Designing a minibinder against a Big-1 domain-containing protein

The target is a Big-1 domain-containing protein from Flavobacteriales, and the sequence used here may be just one domain of it. The binding site spans several β-strands and their neighbouring loops, with a mix of nonpolar, polar and charged side chains.

Target sequence: MKNFISLLFLIVFLSSCYKEKKTIVTVLVKDENGQSLQNAEVRLFAEPTSTSENNLINDYKNFSNAKGEVFFNLTNIYQPGQTGVGVLALEGKLNSLFGTNIVSIEQEKNNIVQLILY

The binder is a 71-residue miniprotein with four strands and a helix.

Starting binder sequence: GIKLELEYFFNFNGDKPLEVYKFEDENGYQASIYAKEDGSYKVYQSDQELSKKEIDEAFEKAKKAFEEYKQ

Folding the sequences together gives this model.
């Protein structure tokens, strides 16, 4: 019985060690003094290229944690056959503070960017 | 001096590459300009830790540089 439980645990560990190629955006939300901001609303989206164009991807929205961090999992943002470095827009707000940025997206990497609110 | 450089990125909304203009002023302050097909544009801040005054000044300079670039 213990040998089966140990084997199951090993299988789970091996599955956890299997390389999963994730595309992540990590947003570091700060004020103009460089201090991390918790509970900031961060919107990550594809800026439309024309006024009549609908976005082809959903807006992503999340809130910063106690360290001022926001994580977005974009592993499936590329369609089959799509490659290259992309860019997405960022908007952040916390109370009366507001900020914007862009972030370059590379597949299978953690794409880290700062977002300063004013 | 002032730099305005066009960079191409993958366009998640379509087949055409996305055109982003990278602006840098004489003090090294940076902004990114997102140009649309109808001639409108949006200016985004850079990763630099700037004061509100500095970012507002950089945005105004970027707008001027881009408008002169468009003709």
């Amino acid at each position: 019985m213990k040998n089966f439980i140990s084997l199951l645990f090993l299988i789970v560990f091996l599955s956890s060690c299997y390389k999963e190629k994730k595309t992540i955006v990590t947003v570091l939300v700060k004020d103009e003094n460089g201090q991390s901001l918790q509970n900031a609303e961060v919107r990550l989206f594809a800026e439309p290229t024309s006024t009549s164009e609908n976005n082809l991807i959903n807006d992503y929205k999340n809130f910063s944690n106690a360290k001022g961090e926001v994580f977005f999992n974009l592993t499936n943002i590329y369609q089959p056959g799509q490659t290259g470095v992309g860019v997405l827009a960022l908007e952040g707000k916390l109370n009366s503070l507001f900020g914007t940025n862009i972030v370059s997206i590379e597949q299978e990497k953690n794409n880290i960017v700062q977002l300063i609110l004013y | 001096g002032i730099k305005l450089e066009l960079e191409y990125f993958f366009n998640f909304n379509g087949d055409k590459p996305l055109e982003v203009y990278k602006f840098e002023d004489e003090n090294g302050y940076q902004a990114s300009i997102y140009a649309k097909e109808d001639g409108s544009y949006k200016v985004y801040q850079s990763d630099q830790e700037l004061s509100k005054k500095e970012i507002d000044e950089a945005f105004e300079k970027a707008k001027k540089a881009f408008e002169e670039y468009k003709q």

Every structure and binding effect described here is inferred by computation, and none has been observed experimentally. Each step edits the parent sequence, meaning the best design so far, and is ranked against it for predicted binding. Edits always refer to the binder.

Step 1. F12I ranks lower than the parent sequence. Binder Phe12 sits in the loop after the first strand and packs against target Ile77, Tyr78, Gly86, Leu88 and Ile105, a largely hydrophobic patch. With isoleucine, the complex cannot be modelled with confidence. Nonpolar character alone seems insufficient here, since a short, branched side chain may not fill the space as a flat ring does. Phe12 stays.

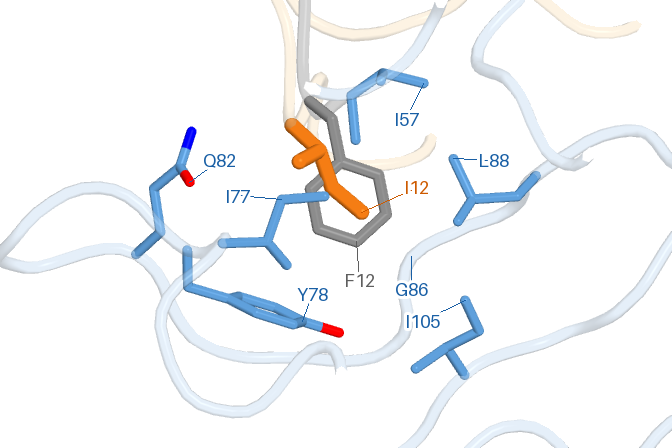
F12I is shown by target Ile77, Tyr78, Leu88 and Ile105, with the old side chain gray, the new one orange and target residues blue. Throughout, dashed lines are the polar contacts of just the one model drawn; the text goes by what most predictions agree on, which may be fewer bonds.

Step 2. D38N ranks about level with the parent sequence. Neither aspartate nor asparagine at this binder loop position makes a lasting contact with the target, which may explain why removing the charge matters so little. Some contacts shift elsewhere without net benefit, and the edit is not kept.

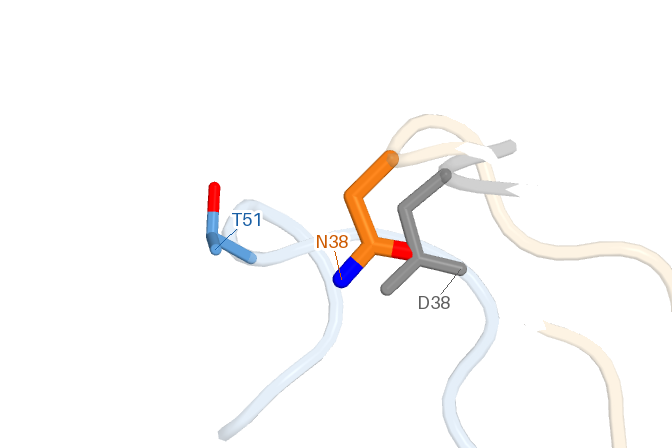
D38N is shown with target Thr51.

Step 3. With F12S, the design ranks far lower. A small hydroxyl side chain replaces the ring that lay against target Ile77, Tyr78 and Leu88, and no reliable pose emerges. Serine gives up both bulk and nonpolar surface, a plausible reason for a steeper fall than with isoleucine. The parent sequence stands.

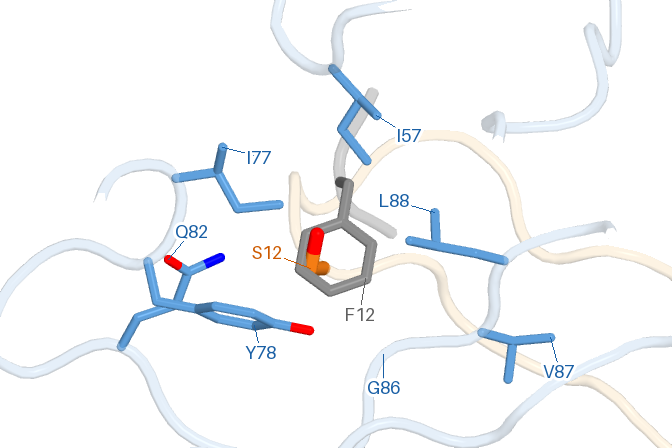
F12S is shown with target Ile57, Ile77, Tyr78 and Leu88.

Step 4. Y44Q ranks lower. On the binder's fourth strand, Tyr44 hydrogen-bonds to target Glu47 while packing against target Ala89, Thr100, Asn101 and Ile102. Glutamine can also donate a hydrogen bond, but it lacks the broad, rigid ring that probably supports this packing. The variant's placement on the target is uncertain, and Tyr44 is retained.

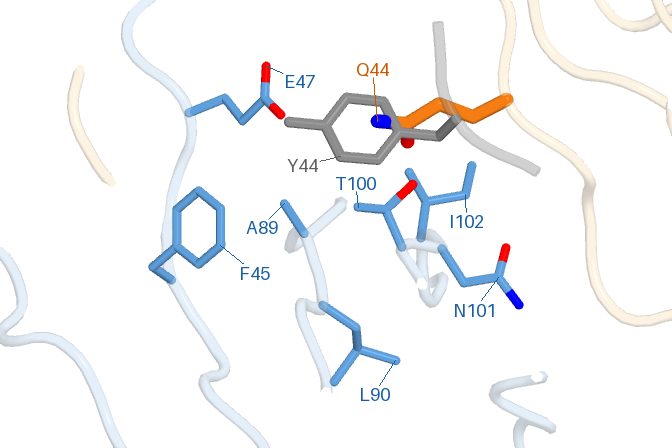
Y44Q is shown with target Glu47, Ala89, Thr100 and Ile102.

Step 5. Together, Y44E and K52R rank far lower. In the parent sequence, helix residue Lys52 packs on target Tyr118 and forms a backbone hydrogen bond with target Glu32. Arginine preserves its charge, whereas glutamate at binder position 44 removes the ring and could place a negative charge beside target Glu47. Repulsion is a reasonable suspicion, but without a trustworthy pose or separate variants the blame cannot be assigned. Neither edit is kept.

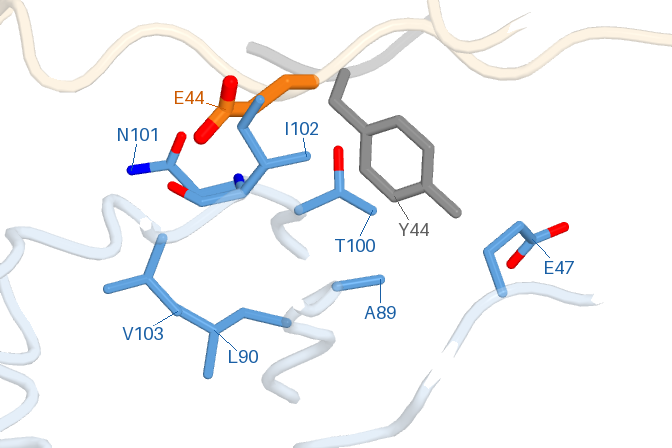
Y44E is shown near target Glu47, Ala89 and Ile102, with the variant laid onto the earlier design's pose.

Step 6. The pair F9Y and L50V ranks higher. On the binder's first strand, Tyr9 packs against target Val85, Gly86 and Val87 just as phenylalanine did. In the loop before the helix, Val50 keeps leucine's backbone hydrogen bond to target Tyr118, an interaction that needs no particular side chain. These unchanged contacts do not explain the gain, and neither edit can be credited alone. Both enter the parent sequence.

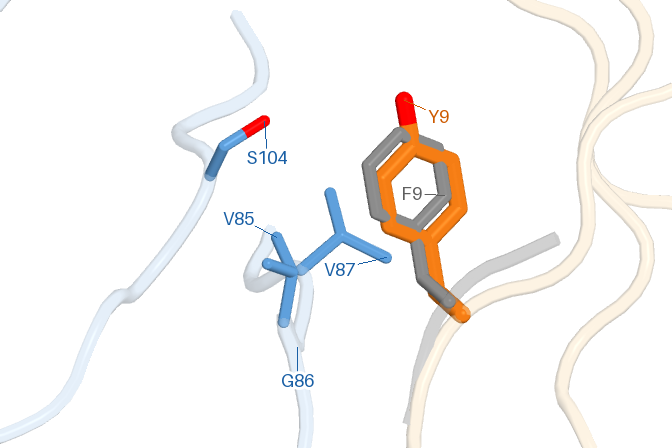
F9Y is shown with target Val85, Gly86, Val87 and Ser104.

Step 7. I55L ranks far higher. This position in the binder's helix packs against target Tyr118 both before and after the edit. Leucine branches farther from the backbone than isoleucine and is generally better suited to helices, so it may steady the helix or meet the aromatic ring more comfortably. Elsewhere, binder Gln45 gains packing on target Gly99 and regains a hydrogen bond to the backbone of target Thr100, while binder Gln48 loses contacts. Leu55 is carried forward.

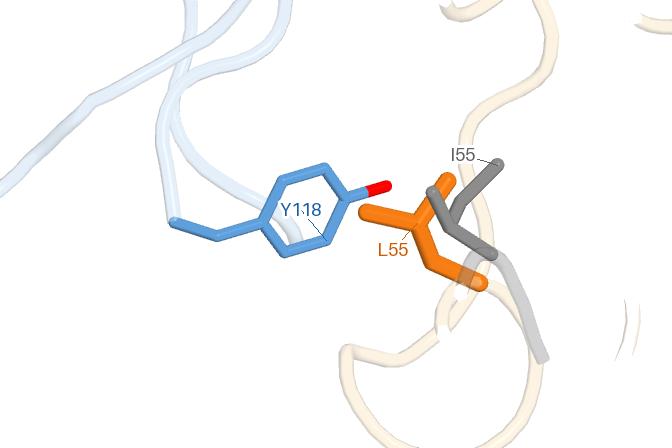
I55L is shown with target Tyr118.

Step 8. The combination of F10Y, F12Y, K36R and Y44W ranks far lower. Binder Tyr10, on the first strand, keeps the backbone pairing with target Val85 but loses the packing on target Tyr78. Binder Tyr12 gains target Val87 but loses target Ile57, Tyr78 and Ile105. On the binder's third strand, Arg36 preserves the salt bridge to target Glu47, while Trp44 on the fourth reaches target Glu91 but lacks tyrosine's hydrogen bond to Glu47. These conservative-looking edits may jointly spoil a close fit, although no single cause is isolated. All are discarded.

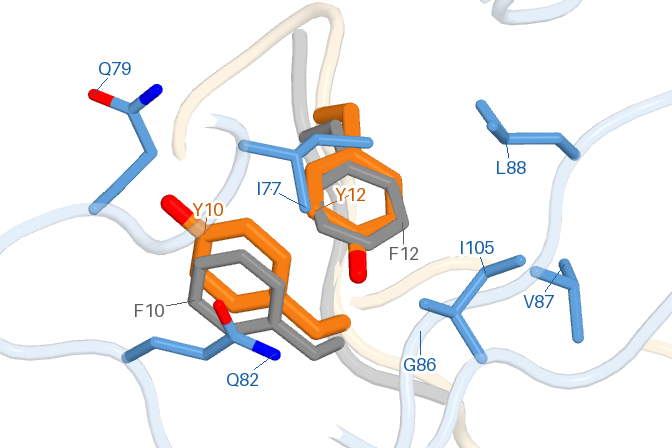
F12Y and F10Y are shown with target Ile77, Gln82, Val87 and Leu88.

Step 9. V20A ranks far lower. Binder Val20, on the second strand, only grazes target Val87 and Ile102, and alanine makes no persistent contact. So small a change in contacts hardly accounts for the drop. Valine favors strand structure and may also support neighbouring binder side chains, so the cost could be indirect. Val20 remains.

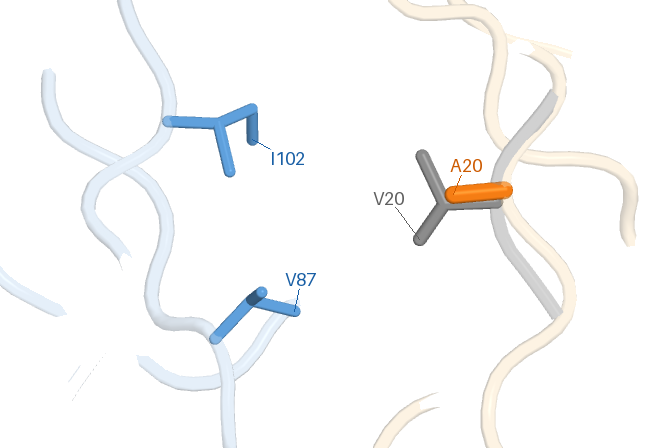
V20A is shown with target Val87 and Ile102.

Step 10. For Q45E, the rank is far lower. From the loop after the binder's fourth strand, Gln45 packs on target Gly99, Thr100 and Tyr118, and its side chain hydrogen-bonds to the backbones of target Thr100 and Ile116. Glutamate retains only a bond from its own backbone to Thr100. It has nearly the same shape as glutamine but normally cannot donate a side-chain hydrogen bond, which suggests that the neutral amide is what matters. The edit is dropped.

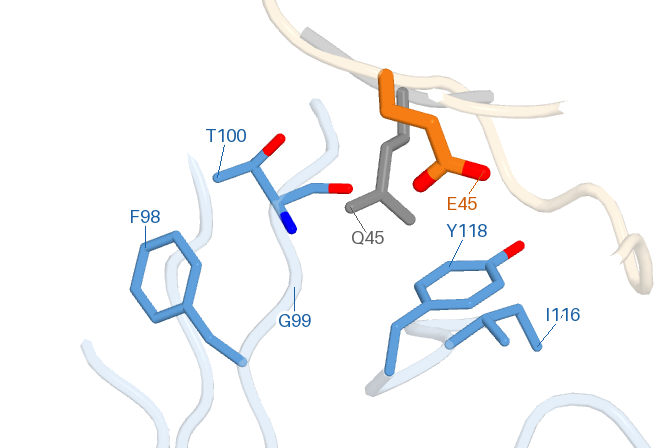
Q45E is shown with target Gly99, Thr100, Ile116 and Tyr118.

Step 11. Q45L also ranks far lower. Leucine merely brushes target Thr100 and Asn101 and makes none of glutamine's hydrogen bonds. Since it carries no charge, unwanted charge cannot be the whole explanation at this position. The shared lack of an amide to engage the target backbone fits both results. Gln45 stays.

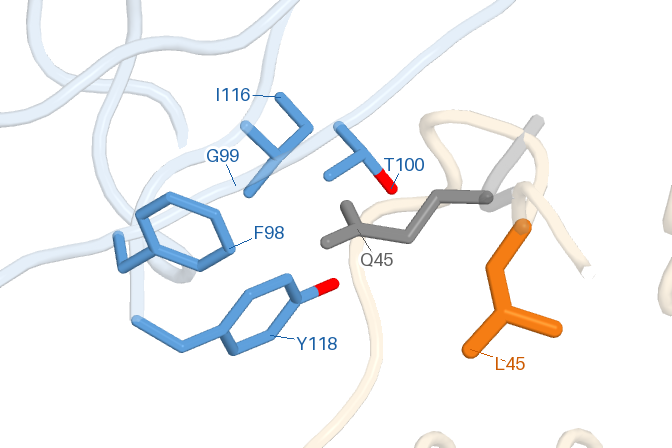
Q45L is shown with target Gly99, Thr100, Ile116 and Tyr118.

Step 12. Y9F, F12P, E49Y and L55A together rank far lower. The edits undo the tyrosine at binder position 9, remove the Phe12 ring and shorten the helix side chain facing target Tyr118. They also replace binder Glu49, a loop residue that forms a salt bridge with target Lys30 and packs on target Ile116. No dependable pose is obtained. Earlier steps make the loss of Phe12 a likely contributor, and proline also restricts the loop's backbone. The parent sequence is unchanged.

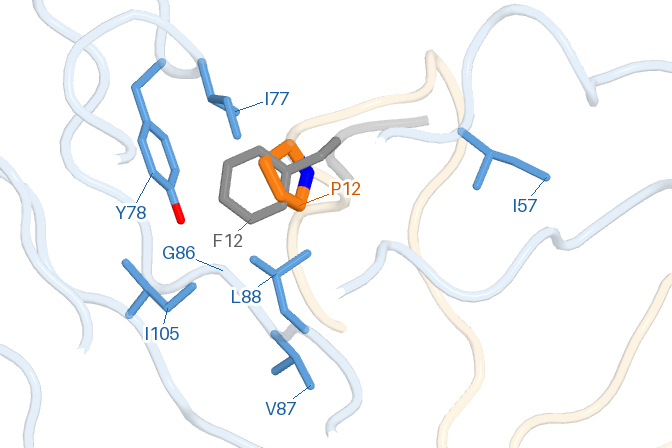
F12P is shown with target Ile57, Ile77, Tyr78 and Leu88.

Step 13. A variant carrying N11L, F12M, K42R and Q45M ranks far lower. Leucine cannot reproduce the hydrogen bond from binder loop residue Asn11 to target Glu53, and the methionines supply neither the ring of binder Phe12 nor the amide of binder Gln45. Arginine does preserve the charge with which Lys42, on the binder's fourth strand, pairs with target Glu47. The modelled complex is too uncertain to read for contacts, and several losses may add up. None of the edits is retained.

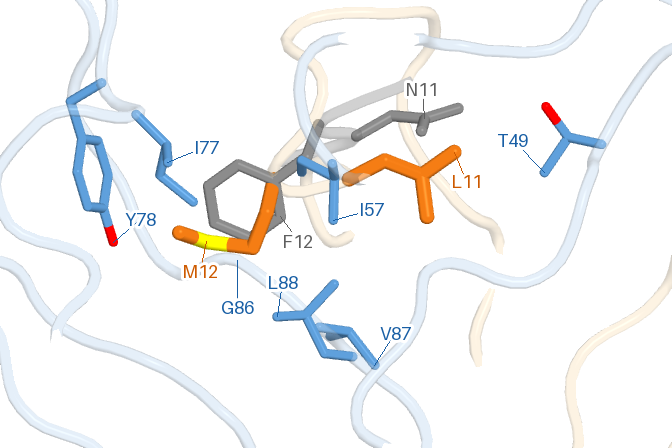
F12M and N11L are shown with target Thr49, Ile57, Tyr78 and Leu88.

Step 14. E49R ranks far lower. The salt bridge from binder Glu49 to target Lys30 disappears, and packing on target Ile116 dwindles to a faint touch. Arginine probably suffers from bringing a positive charge near the lysine while fitting poorly against the isoleucine. A charge reversal cannot tell us whether the salt bridge itself is needed. The edit is not kept.

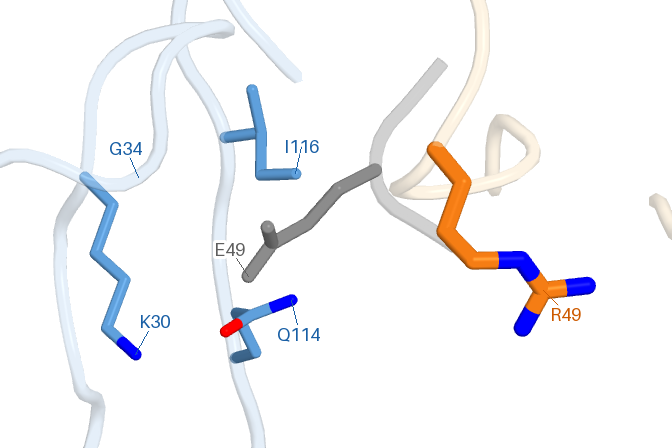
E49R is shown with target Lys30, Gly34, Gln114 and Ile116.

Step 15. With N11W, N13K, K16Q and Q45H, the design ranks far lower. In the parent sequence, binder loop residue Asn13 packs on target Glu53 and Asn54 and hydrogen-bonds to the backbones of target Asn54 and Leu56, while binder Lys16 has no regular partner. Larger side chains at positions 11 and 13 could crowd this loop, and histidine may not reproduce the bonding geometry of Gln45. No convincing pose is available to test either idea, and the edits are set aside.

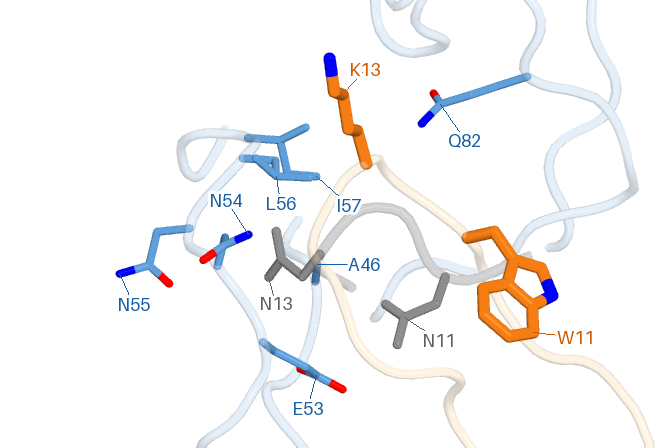
N13K and N11W are shown near target Glu53, Asn54 and Leu56, with the variant laid onto the earlier design's pose.

Step 16. Y34L, A35I, L55A and E60K rank lower as a group. On the binder's third strand, Leu34 keeps tyrosine's packing on target Glu47 but exchanges target Ile102 for Thr49, which binder position 35 only skims with either side chain. In the helix, position 60 remains without a stable contact, and Ala55 still meets target Tyr118, though with less surface to offer. That smaller side chain may contribute, as may the loss of binder Gln45's hydrogen bond to the backbone of target Thr100. The parent sequence is retained.

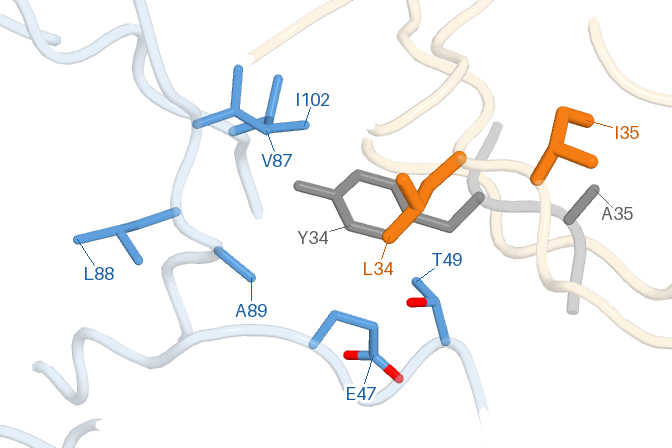
Y34L and A35I are shown with target Glu47, Thr49 and Ile102.

Step 17. The set F12S, L18Y, S32F and D47N ranks far lower. Binder Ser12 packs only on target Tyr78 and forms a backbone hydrogen bond with target Gln82, leaving the rest of the hydrophobic patch. On the binder's strands, Tyr18 trades packing on target Val87 for a hydrogen bond to its backbone, and Phe32 touches target Ile102 as serine did. Binder loop residue 47 shifts from target Gln114 toward Ile116. F12S was already very costly alone, and the other edits evidently do not make up for it. None is kept.

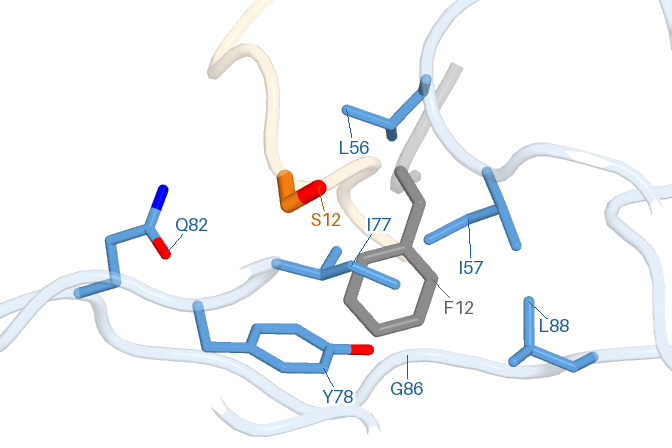
F12S is shown with target Ile57, Ile77, Tyr78, Gln82 and Leu88.

Step 18. N13G, L18V, Y34L and E49L together rank higher. Binder Gly13 gives up asparagine's hydrogen bonds and lies lightly against the target loop from Glu53 to Leu56, perhaps letting the binder loop turn more easily. Binder Val18 keeps target Val87 and adds Thr49, while binder Leu34 keeps target Glu47 but loses Ile102, which binder Val20 now packs against. Binder Leu49 gives up the salt bridge to target Lys30 and packs on target Glu32, Gly34 and Ile116. Better packing may outweigh the lost polar contacts, but no edit earns individual credit, and Y34L also appeared in a lower-ranking group. All are carried forward.

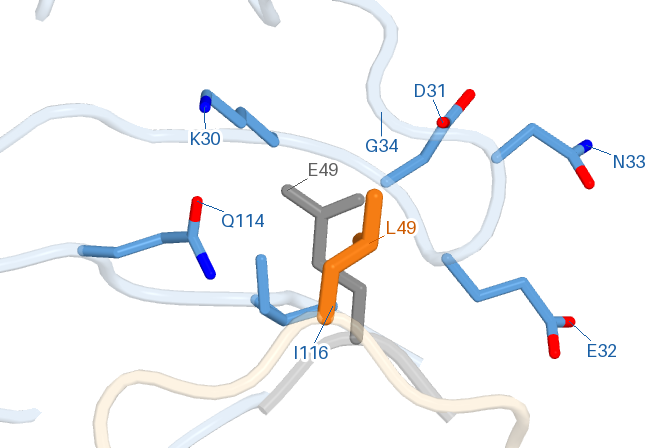
E49L is shown with target Lys30, Glu32, Gly34 and Ile116.

The design from step 18 is the best overall. It carries F9Y, N13G, L18V, Y34L, E49L, L50V and I55L, ranks far higher than the starting binder for predicted binding, and has a confidently modelled interface.

Final binder sequence: GIKLELEYYFNFGGDKPVEVYKFEDENGYQASILAKEDGSYKVYQSDQLVSKKELDEAFEKAKKAFEEYKQ

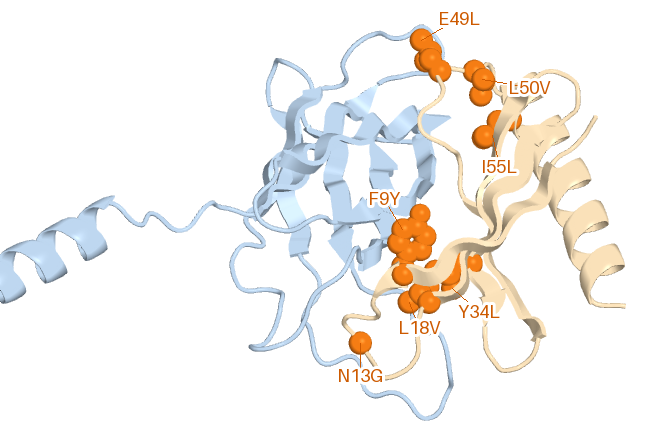
The whole final complex is shown with the target pale blue, the binder pale orange and the side chains that differ from the start as orange spheres.

For this target, the predictions favor phenylalanine at binder position 12 to cover the hydrophobic patch around target Ile77, Tyr78 and Leu88. They favor tyrosine at 44, combining ring packing with a hydrogen bond to target Glu47, and glutamine at 45, whose amide engages the target backbone at Thr100 and Ile116. Leucine is preferred at 55, against target Tyr118, and valine at 20, beside target Ile102.

The modelled interface also has aromatic rings at binder positions 9 and 10 along the target segment from Gln82 to Val87, and lysines at 36 and 42 paired with target Glu47. Binder Tyr9, Gly13, Val18, Leu34, Leu49 and Val50 are favored only as members of groups. The predictions argue against smaller or polar replacements for binder Phe12, losing the ring at 44 or the amide at 45, trimming Val20 to alanine, and placing arginine at 49 near target Lys30.